# Side-chain replacements in an antibody Fv against a Bacillota helix-turn-helix protein

Target sequence: MSYIALNTKRLIQSKGLKQKRVAEKAGYNPKKFSDMLNGRKLITADDVLPIAEALEVSANDLLKRPNDIVIKSED

Starting Fv: VH: QVQLVQSGAEVKKPGASVKVSCKAFGYTFTDYDLHWVRQAPGQGLEWVGWIDLEVGLTNYAQKFQGRVTMTRDTSISTAYMELSRLRSDDTAVYYCAREDLEYGPLDIWGQGTMVTVSS VL: DIQMTQSPSSVSASVGDRVTIACRASESIGDELNWYQQRPGKAPQLLIYAASKLQSGVPSRFSGSGSGTDFTLTINSLQPEDFATYYCQQDEIISMTFGGGTKLEIK

Predicted complex (target, then binder):
Amino acid sequence: MSYIALNTKRLIQSKGLKQKRVAEKAGYNPKKFSDMLNGRKLITADDVLPIAEALEVSANDLLKRPNDIVIKSED
Amino acid sequence: QVQLVQSGAEVKKPGASVKVSCKAFGYTFTDYDLHWVRQAPGQGLEWVGWIDLEVGLTNYAQKFQGRVTMTRDTSISTAYMELSRLRSDDTAVYYCAREDLEYGPLDIWGQGTMVTVSS
Amino acid sequence: DIQMTQSPSSVSASVGDRVTIACRASESIGDELNWYQQRPGKAPQLLIYAASKLQSGVPSRFSGSGSGTDFTLTINSLQPEDFATYYCQQDEIISMTFGGGTKLEIK
Repeated sequence: MSYIALNTKRLIQSKGLKQKRVAEKAGYNPKKFSDMLNGRKLITADDVLPIAEALEVSANDLLKRPNDIVIKSED
Repeated sequence: QVQLVQSGAEVKKPGASVKVSCKAFGYTFTDYDLHWVRQAPGQGLEWVGWIDLEVGLTNYAQKFQGRVTMTRDTSISTAYMELSRLRSDDTAVYYCAREDLEYGPLDIWGQGTMVTVSS
Repeated sequence: DIQMTQSPSSVSASVGDRVTIACRASESIGDELNWYQQRPGKAPQLLIYAASKLQSGVPSRFSGSGSGTDFTLTINSLQPEDFATYYCQQDEIISMTFGGGTKLEIK
């Protein structure tokens, strides 16, 4: 999972938002956005600004290294 | 077939804890979010909380903050809800339900787990 | 939190009747409203999502309408299996809330 995907999920959760609402605001089909955040589709540099704008955060907030990385296969 | 199967009924004393399990079949467990909803006898549905099964993020209803913990084990496609410091008014059927990520409804529900809290 | 007010709390009707159930949100939720049916002793089942979209396998006698704060579920030509309790639910925000339910009983 990319740092962008994890940071995005954490921001959606902390803001109490629905993922599909963030997808629509960023200009994505909700299914495509789910695939991006779960690692089934690529997140590119071109995706960073639309996602950041939808969440009302900076691009740096999406790009920074998370303090703790969750390894999903171990949970 | 796509289904959610929950653990069996529990009888607890006030002050105890209960842990209910919810196992998914027939679909990719971490592709969907999961909610827990309870229903006291003769009453309506009450949202308890939510978990993102991919990374384990959670949100809980305010009344359960500090008493509820939602976890999952992705290796066995199983989610858990633990409720501590039980009171008689926690007596309810507890449901797990899958969220459709495209449209948001709870499209698959477990059969429910009756938790009875009595002295 | 977004409060959901459902009315009536119960209704008596006969097979073949048309029934409408109302649901009101305390603030606008757009079309983020779902309807569930619960038969006695069973888990709820999804009927309608996004205010008006019929879940796969649900009979066409069920329909939903509304947007913003005011929503309705309509059941045309009631069947014996439709006597159950119905709940509306908002999913505009992650903290979901349900209406109080409407019990549909045989007259």

The site on this helix-turn-helix protein was rich in basic residues. It included Lys9, Arg10, Gln13, Lys20 and Arg21 in helices, and Gly16, Lys18 and Arg40 in loops. All structures and outcomes here were computed predictions, not experimental measurements.

Antibody residues are marked heavy or light and numbered sequentially along each chain; unmarked residues are the target's. Each mutant was made from and compared with the template, meaning the best design so far.

## Heavy D52W

Heavy Asp52, in CDR-H2, formed a salt bridge with Lys9. With tryptophan there, the mutant underperformed the template in silico. It could not be placed reliably on the target, but losing the charge pair was a plausible cause.

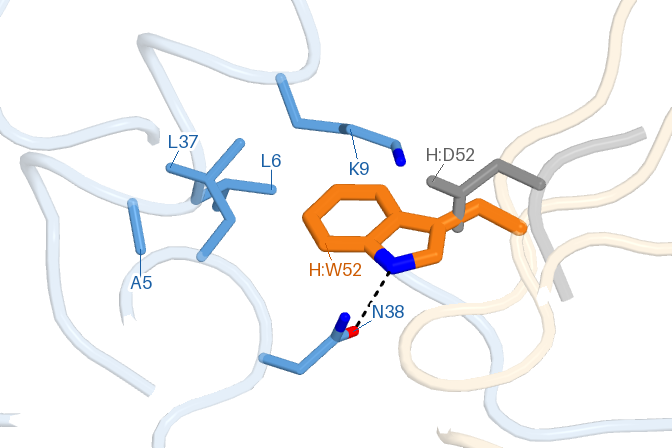
Heavy D52W near Lys9 and Asn38, with the old side chain gray, the new one orange and target residues blue. Each close-up shows one of several predicted models, with close polar atoms joined by dashes; the discussion ignores those that don't recur across predictions.

## Light M96Y

Tyrosine replaced light Met96, a CDR-L3 residue that only grazed Lys18. The predicted effect was strongly negative. No dependable arrangement of the complex emerged; perhaps the rigid ring did not fit where flexible methionine had.

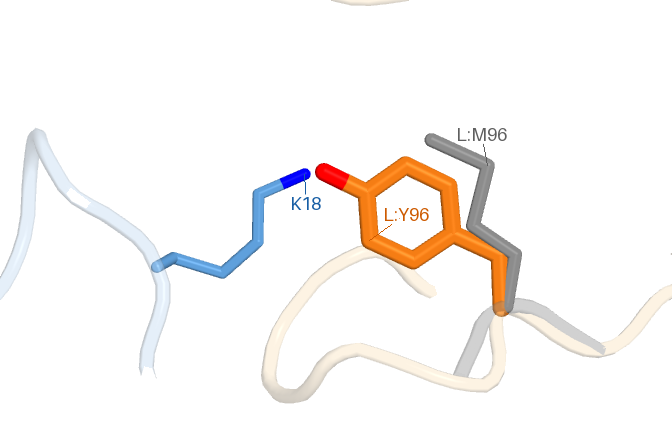
Light M96Y beside Lys18, overlaid on the template's pose.

## Heavy D52E and E99W

This mutant lengthened heavy Asp52, the partner of Lys9, and put tryptophan in place of heavy Glu99, which bridged from CDR-H3 to Lys18. It underperformed badly in silico. Its contacts were uncertain, and with both salt bridges potentially disturbed, neither replacement could take the blame alone.

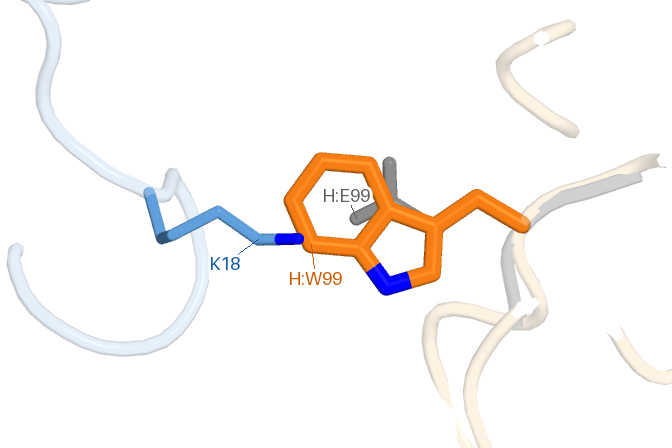
Heavy E99W beside Lys18, overlaid on the template's pose.

## Heavy W50E

Heavy Trp50 in CDR-H2 rested against Gln13. Glutamate here had a large negative predicted effect. No trustworthy pose resulted, though a small acid probably could not supply the ring's broad packing surface.

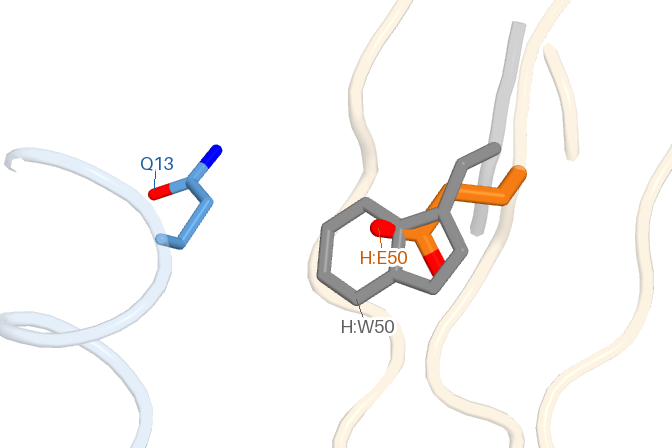
Heavy W50E next to Gln13.

## Heavy G104R

Heavy Gly104 in CDR-H3 lay at the edge of contact with Lys18 and Lys20. The arginine mutant underperformed by a wide margin in silico. Its placement was unresolved, but a long cation beside two lysines could have brought both crowding and repulsion.

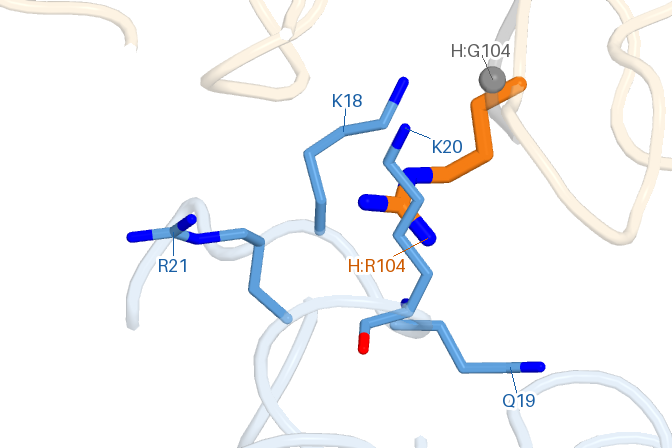
Heavy G104R near Lys18 through Arg21, overlaid on the template's pose.

## Light E92L

Leucine replaced light Glu92 in CDR-L3, a salt-bridge partner of Arg21. The predicted effect was strongly positive, and this mutant became the template.

The leucine lay against Arg21, while light Asp91 switched its salt bridge from Lys20 to Lys18 and heavy Asn59 gained hydrogen bonds to Gln13. Arginine offers a hydrocarbon stem as well as a charge, so nonpolar packing may have suited this spot, although the shifts elsewhere could also have contributed.

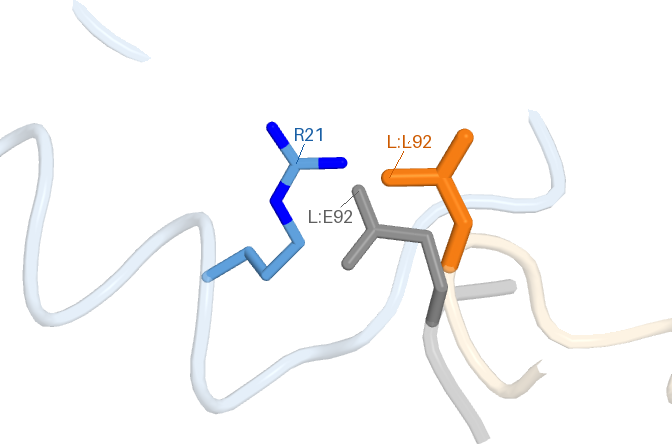
Light E92L next to Arg21.

## Light G30E

Light Gly30 in CDR-L1 had no consistent contact with the target. With glutamate there, the mutant outperformed the template in silico and took its place. The new acid paired with Arg21, and heavy Leu57 picked up Ile71. The gain likely came from giving Arg21 another charge partner while keeping the leucine against it.

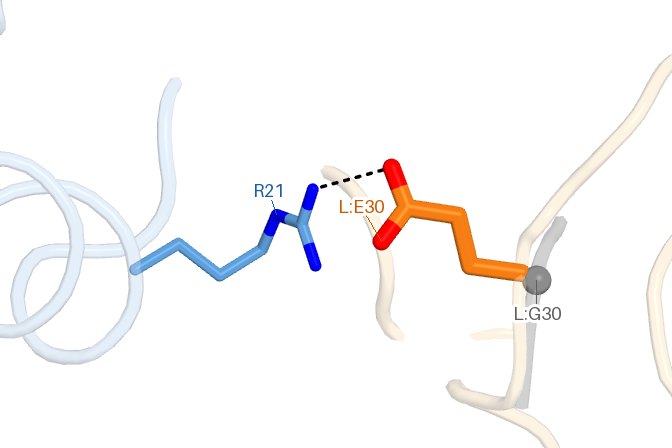
Light G30E next to Arg21.

## Heavy D52T

Heavy Asp52, still paired with Lys9, was changed to threonine. The predicted effect was sharply negative. Threonine made no lasting target contact, and neighbouring heavy-chain residues lost packing against Asn38, Ile71 and Gln13. The salt bridge may therefore have helped seat the whole CDR-H2 loop.

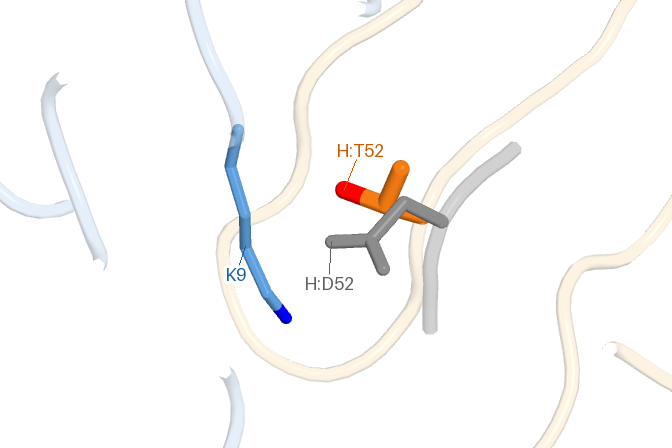
Heavy D52T near Lys9.

## Heavy L57D

Aspartate replaced heavy Leu57, which nestled among Lys9, Arg10, Gln13 and Ile71. In silico, the mutant underperformed severely. No convincing complex was obtained, but this CDR-H2 position apparently needed nonpolar bulk despite the positive charges around it.

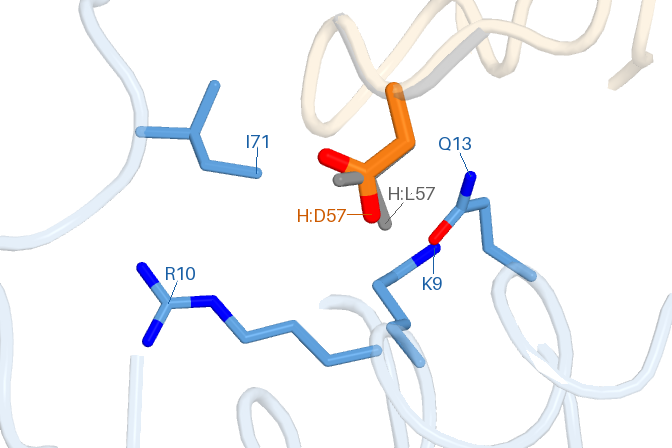
Heavy L57D among Lys9, Arg10, Gln13 and Ile71, overlaid on the template's pose.

## Heavy G104E

Heavy Gly104, in faint contact with Lys18 and Lys20, became glutamate. This had a strongly negative predicted effect.

The glutamate pressed against both lysines and hydrogen-bonded to the backbone of Gln19 and Lys20, but heavy-chain packing against Ile71, Gln13 and Lys31 was lost. Since both charges had fared poorly here, glycine's small size or backbone freedom was probably what mattered.

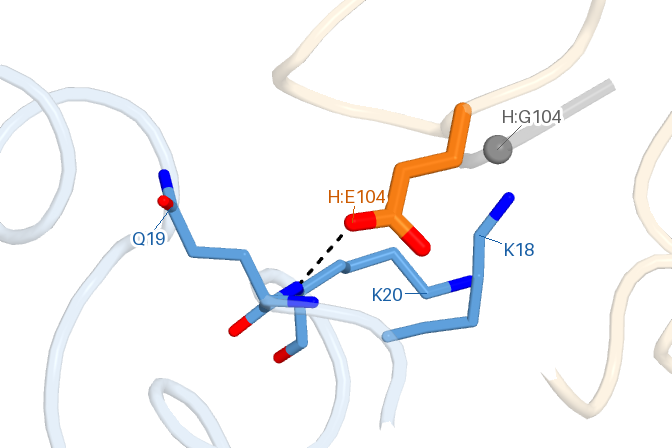
Heavy G104E with Lys18, Gln19 and Lys20.

## Light D91F

Light Asp91 in CDR-L3 held Lys18 through a salt bridge and a backbone hydrogen bond. The phenylalanine mutant greatly underperformed in silico. Its position on the target remained unclear; presumably the ring removed a countercharge and crowded the lysine.

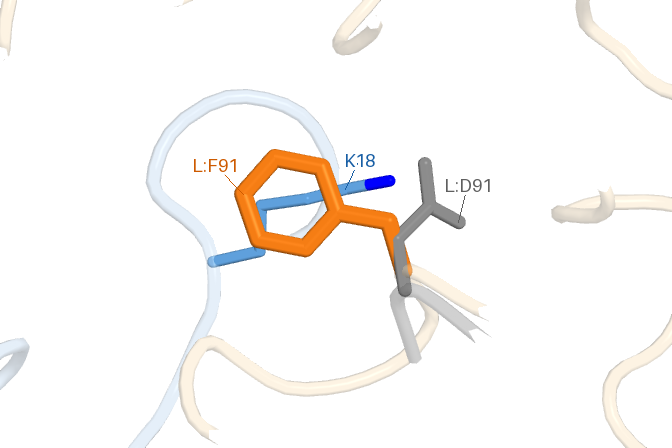
Light D91F near Lys18.

## Heavy E54M and Y103T

Methionine replaced heavy Glu54, which leaned on Asn38 from CDR-H2, and threonine replaced heavy Tyr103, which brushed Lys20 from CDR-H3. The predicted effect was positive, and both replacements entered the template.

Methionine reached Met1, Lys9 and Asn38, while threonine still only skimmed Lys20. Heavy Asn59 lost some contact with Gln13, as did heavy Leu101 with Lys31. Broader packing might explain the gain, but neither replacement was tested alone.

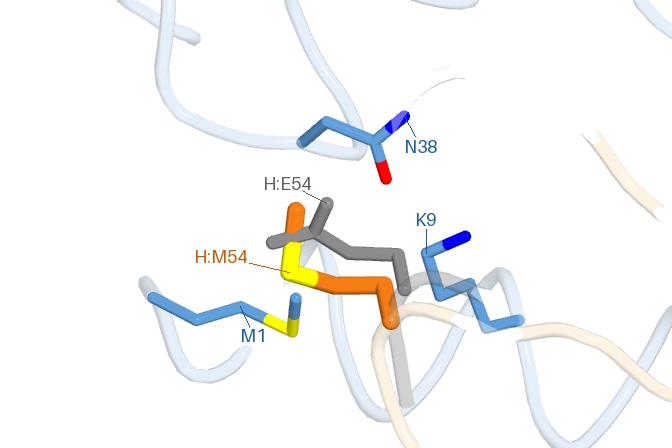
Heavy E54M with Met1, Lys9 and Asn38.

## Light I94Y

Light Ile94 in CDR-L3 sat against Gly16 and Lys18, with a backbone-to-backbone hydrogen bond to Gly16. Given tyrosine instead, the mutant underperformed heavily in silico. It kept those interactions, added Leu17 and regained a hydrogen bond from heavy Asn59 to Gln13, so the contacts did not explain the result.

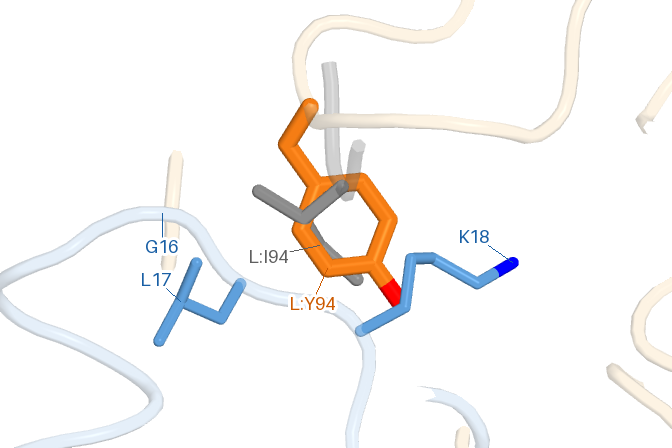
Light I94Y with Gly16, Leu17 and Lys18.

## Heavy D52Y

Tyrosine was next to replace heavy Asp52 opposite Lys9. The predicted effect was large and negative. The tyrosine touched Met1 and Lys9 and hydrogen-bonded to Asn38, while Lys9 paired with heavy Asp33 and lost contact with heavy Val55. A salt bridge from another position seemed a poor substitute for the original.

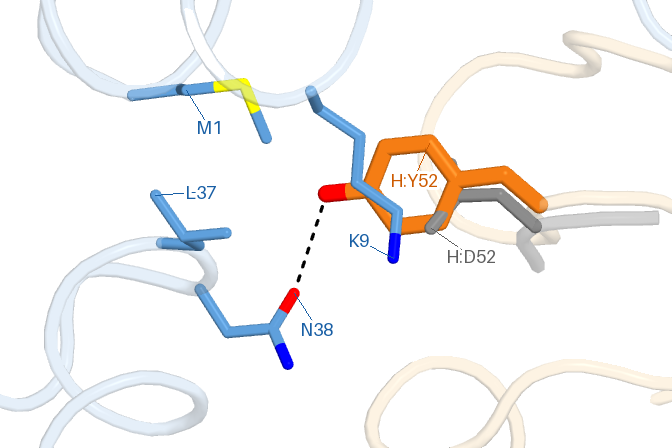
Heavy D52Y with Met1, Lys9, Leu37 and Asn38.

## Heavy E99Y

Heavy Glu99, salt-bridged to Lys18, was replaced on its own by tyrosine. The mutant underperformed the template by far in silico. The ring lay against Lys18, but the charge pair was gone, along with the backbone hydrogen bond from heavy Gly104. Packing apparently could not stand in for these polar interactions.

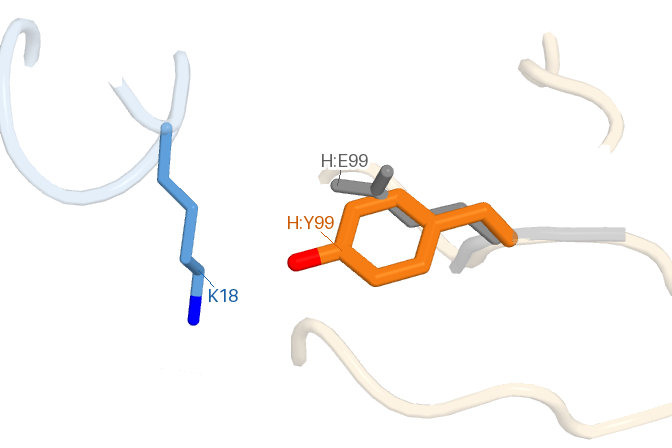
Heavy E99Y next to Lys18.

## Heavy M54Q

Heavy Met54 contacted Met1, Lys9 and Asn38. The predicted effect of glutamine was essentially neutral, and the template kept methionine. Glutamine reached the same residues, suggesting that a flexible, uncharged side chain of similar length was enough.

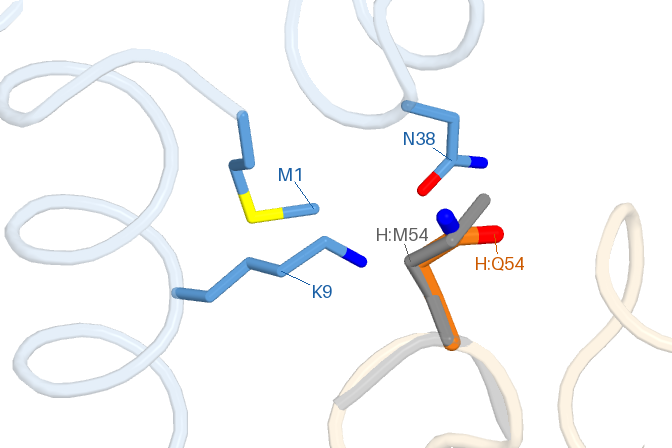
Heavy M54Q with Met1, Lys9 and Asn38.

## Light E30Y and E32D

In CDR-L1, tyrosine replaced light Glu30, a partner of Arg21. Aspartate replaced light Glu32, which bridged to Lys20 and Arg21, lay against the latter and sat near the like-charged Glu24. Together they had a negative predicted effect.

Aspartate kept both bridges, but tyrosine found no stable contact and light Leu92 parted from Arg21. A looser hold on that arginine may have outweighed contacts gained with Gln13 and Leu17, though the two replacements were not separated.

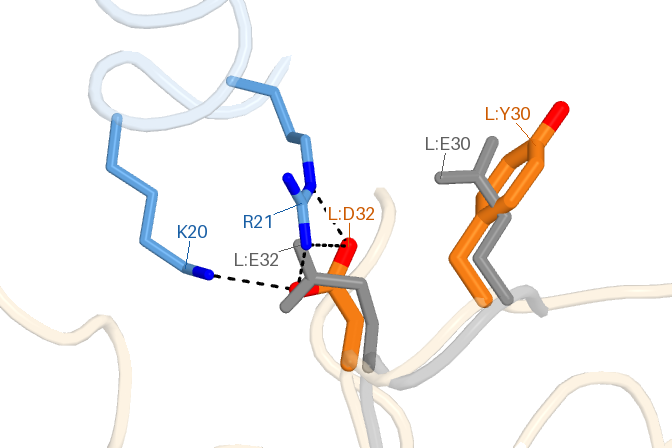
Light E30Y and E32D near Lys20 and Arg21.

## The final design and what the target wants

The best design carried light G30E and E92L with heavy E54M and Y103T. It far outperformed the starting Fv in silico, and its interface was predicted with confidence.

Final Fv: VH: QVQLVQSGAEVKKPGASVKVSCKAFGYTFTDYDLHWVRQAPGQGLEWVGWIDLMVGLTNYAQKFQGRVTMTRDTSISTAYMELSRLRSDDTAVYYCAREDLETGPLDIWGQGTMVTVSS VL: DIQMTQSPSSVSASVGDRVTIACRASESIEDELNWYQQRPGKAPQLLIYAASKLQSGVPSRFSGSGSGTDFTLTINSLQPEDFATYYCQQDLIISMTFGGGTKLEIK

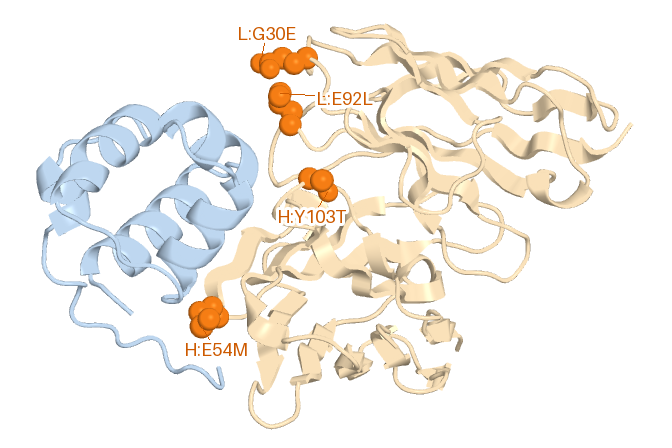
The final complex, with the target pale blue, the Fv pale orange and side chains that differ from the start as orange spheres.

The predictions favored precisely placed acids: heavy Asp52 for Lys9, heavy Glu99 and light Asp91 for Lys18, and light Glu30 for Arg21. Light Glu32 also bridged to Lys20 and Arg21, and heavy Asp31 to Arg40, although neither was tested alone.

Between those charges, they favored packing from aromatic heavy Trp50 and aliphatic heavy Leu57, light Leu92 and light Ile94. Heavy position 104 did best as glycine, while heavy position 54 accepted methionine or glutamine.

The predictions argued against adding acids simply because the target was basic, since acids fared worse at heavy positions 50, 57 and 104 and light position 92. They also disfavored new aromatic rings at heavy positions 52 and 99 and light positions 91, 94 and 96, around Lys9 and Lys18.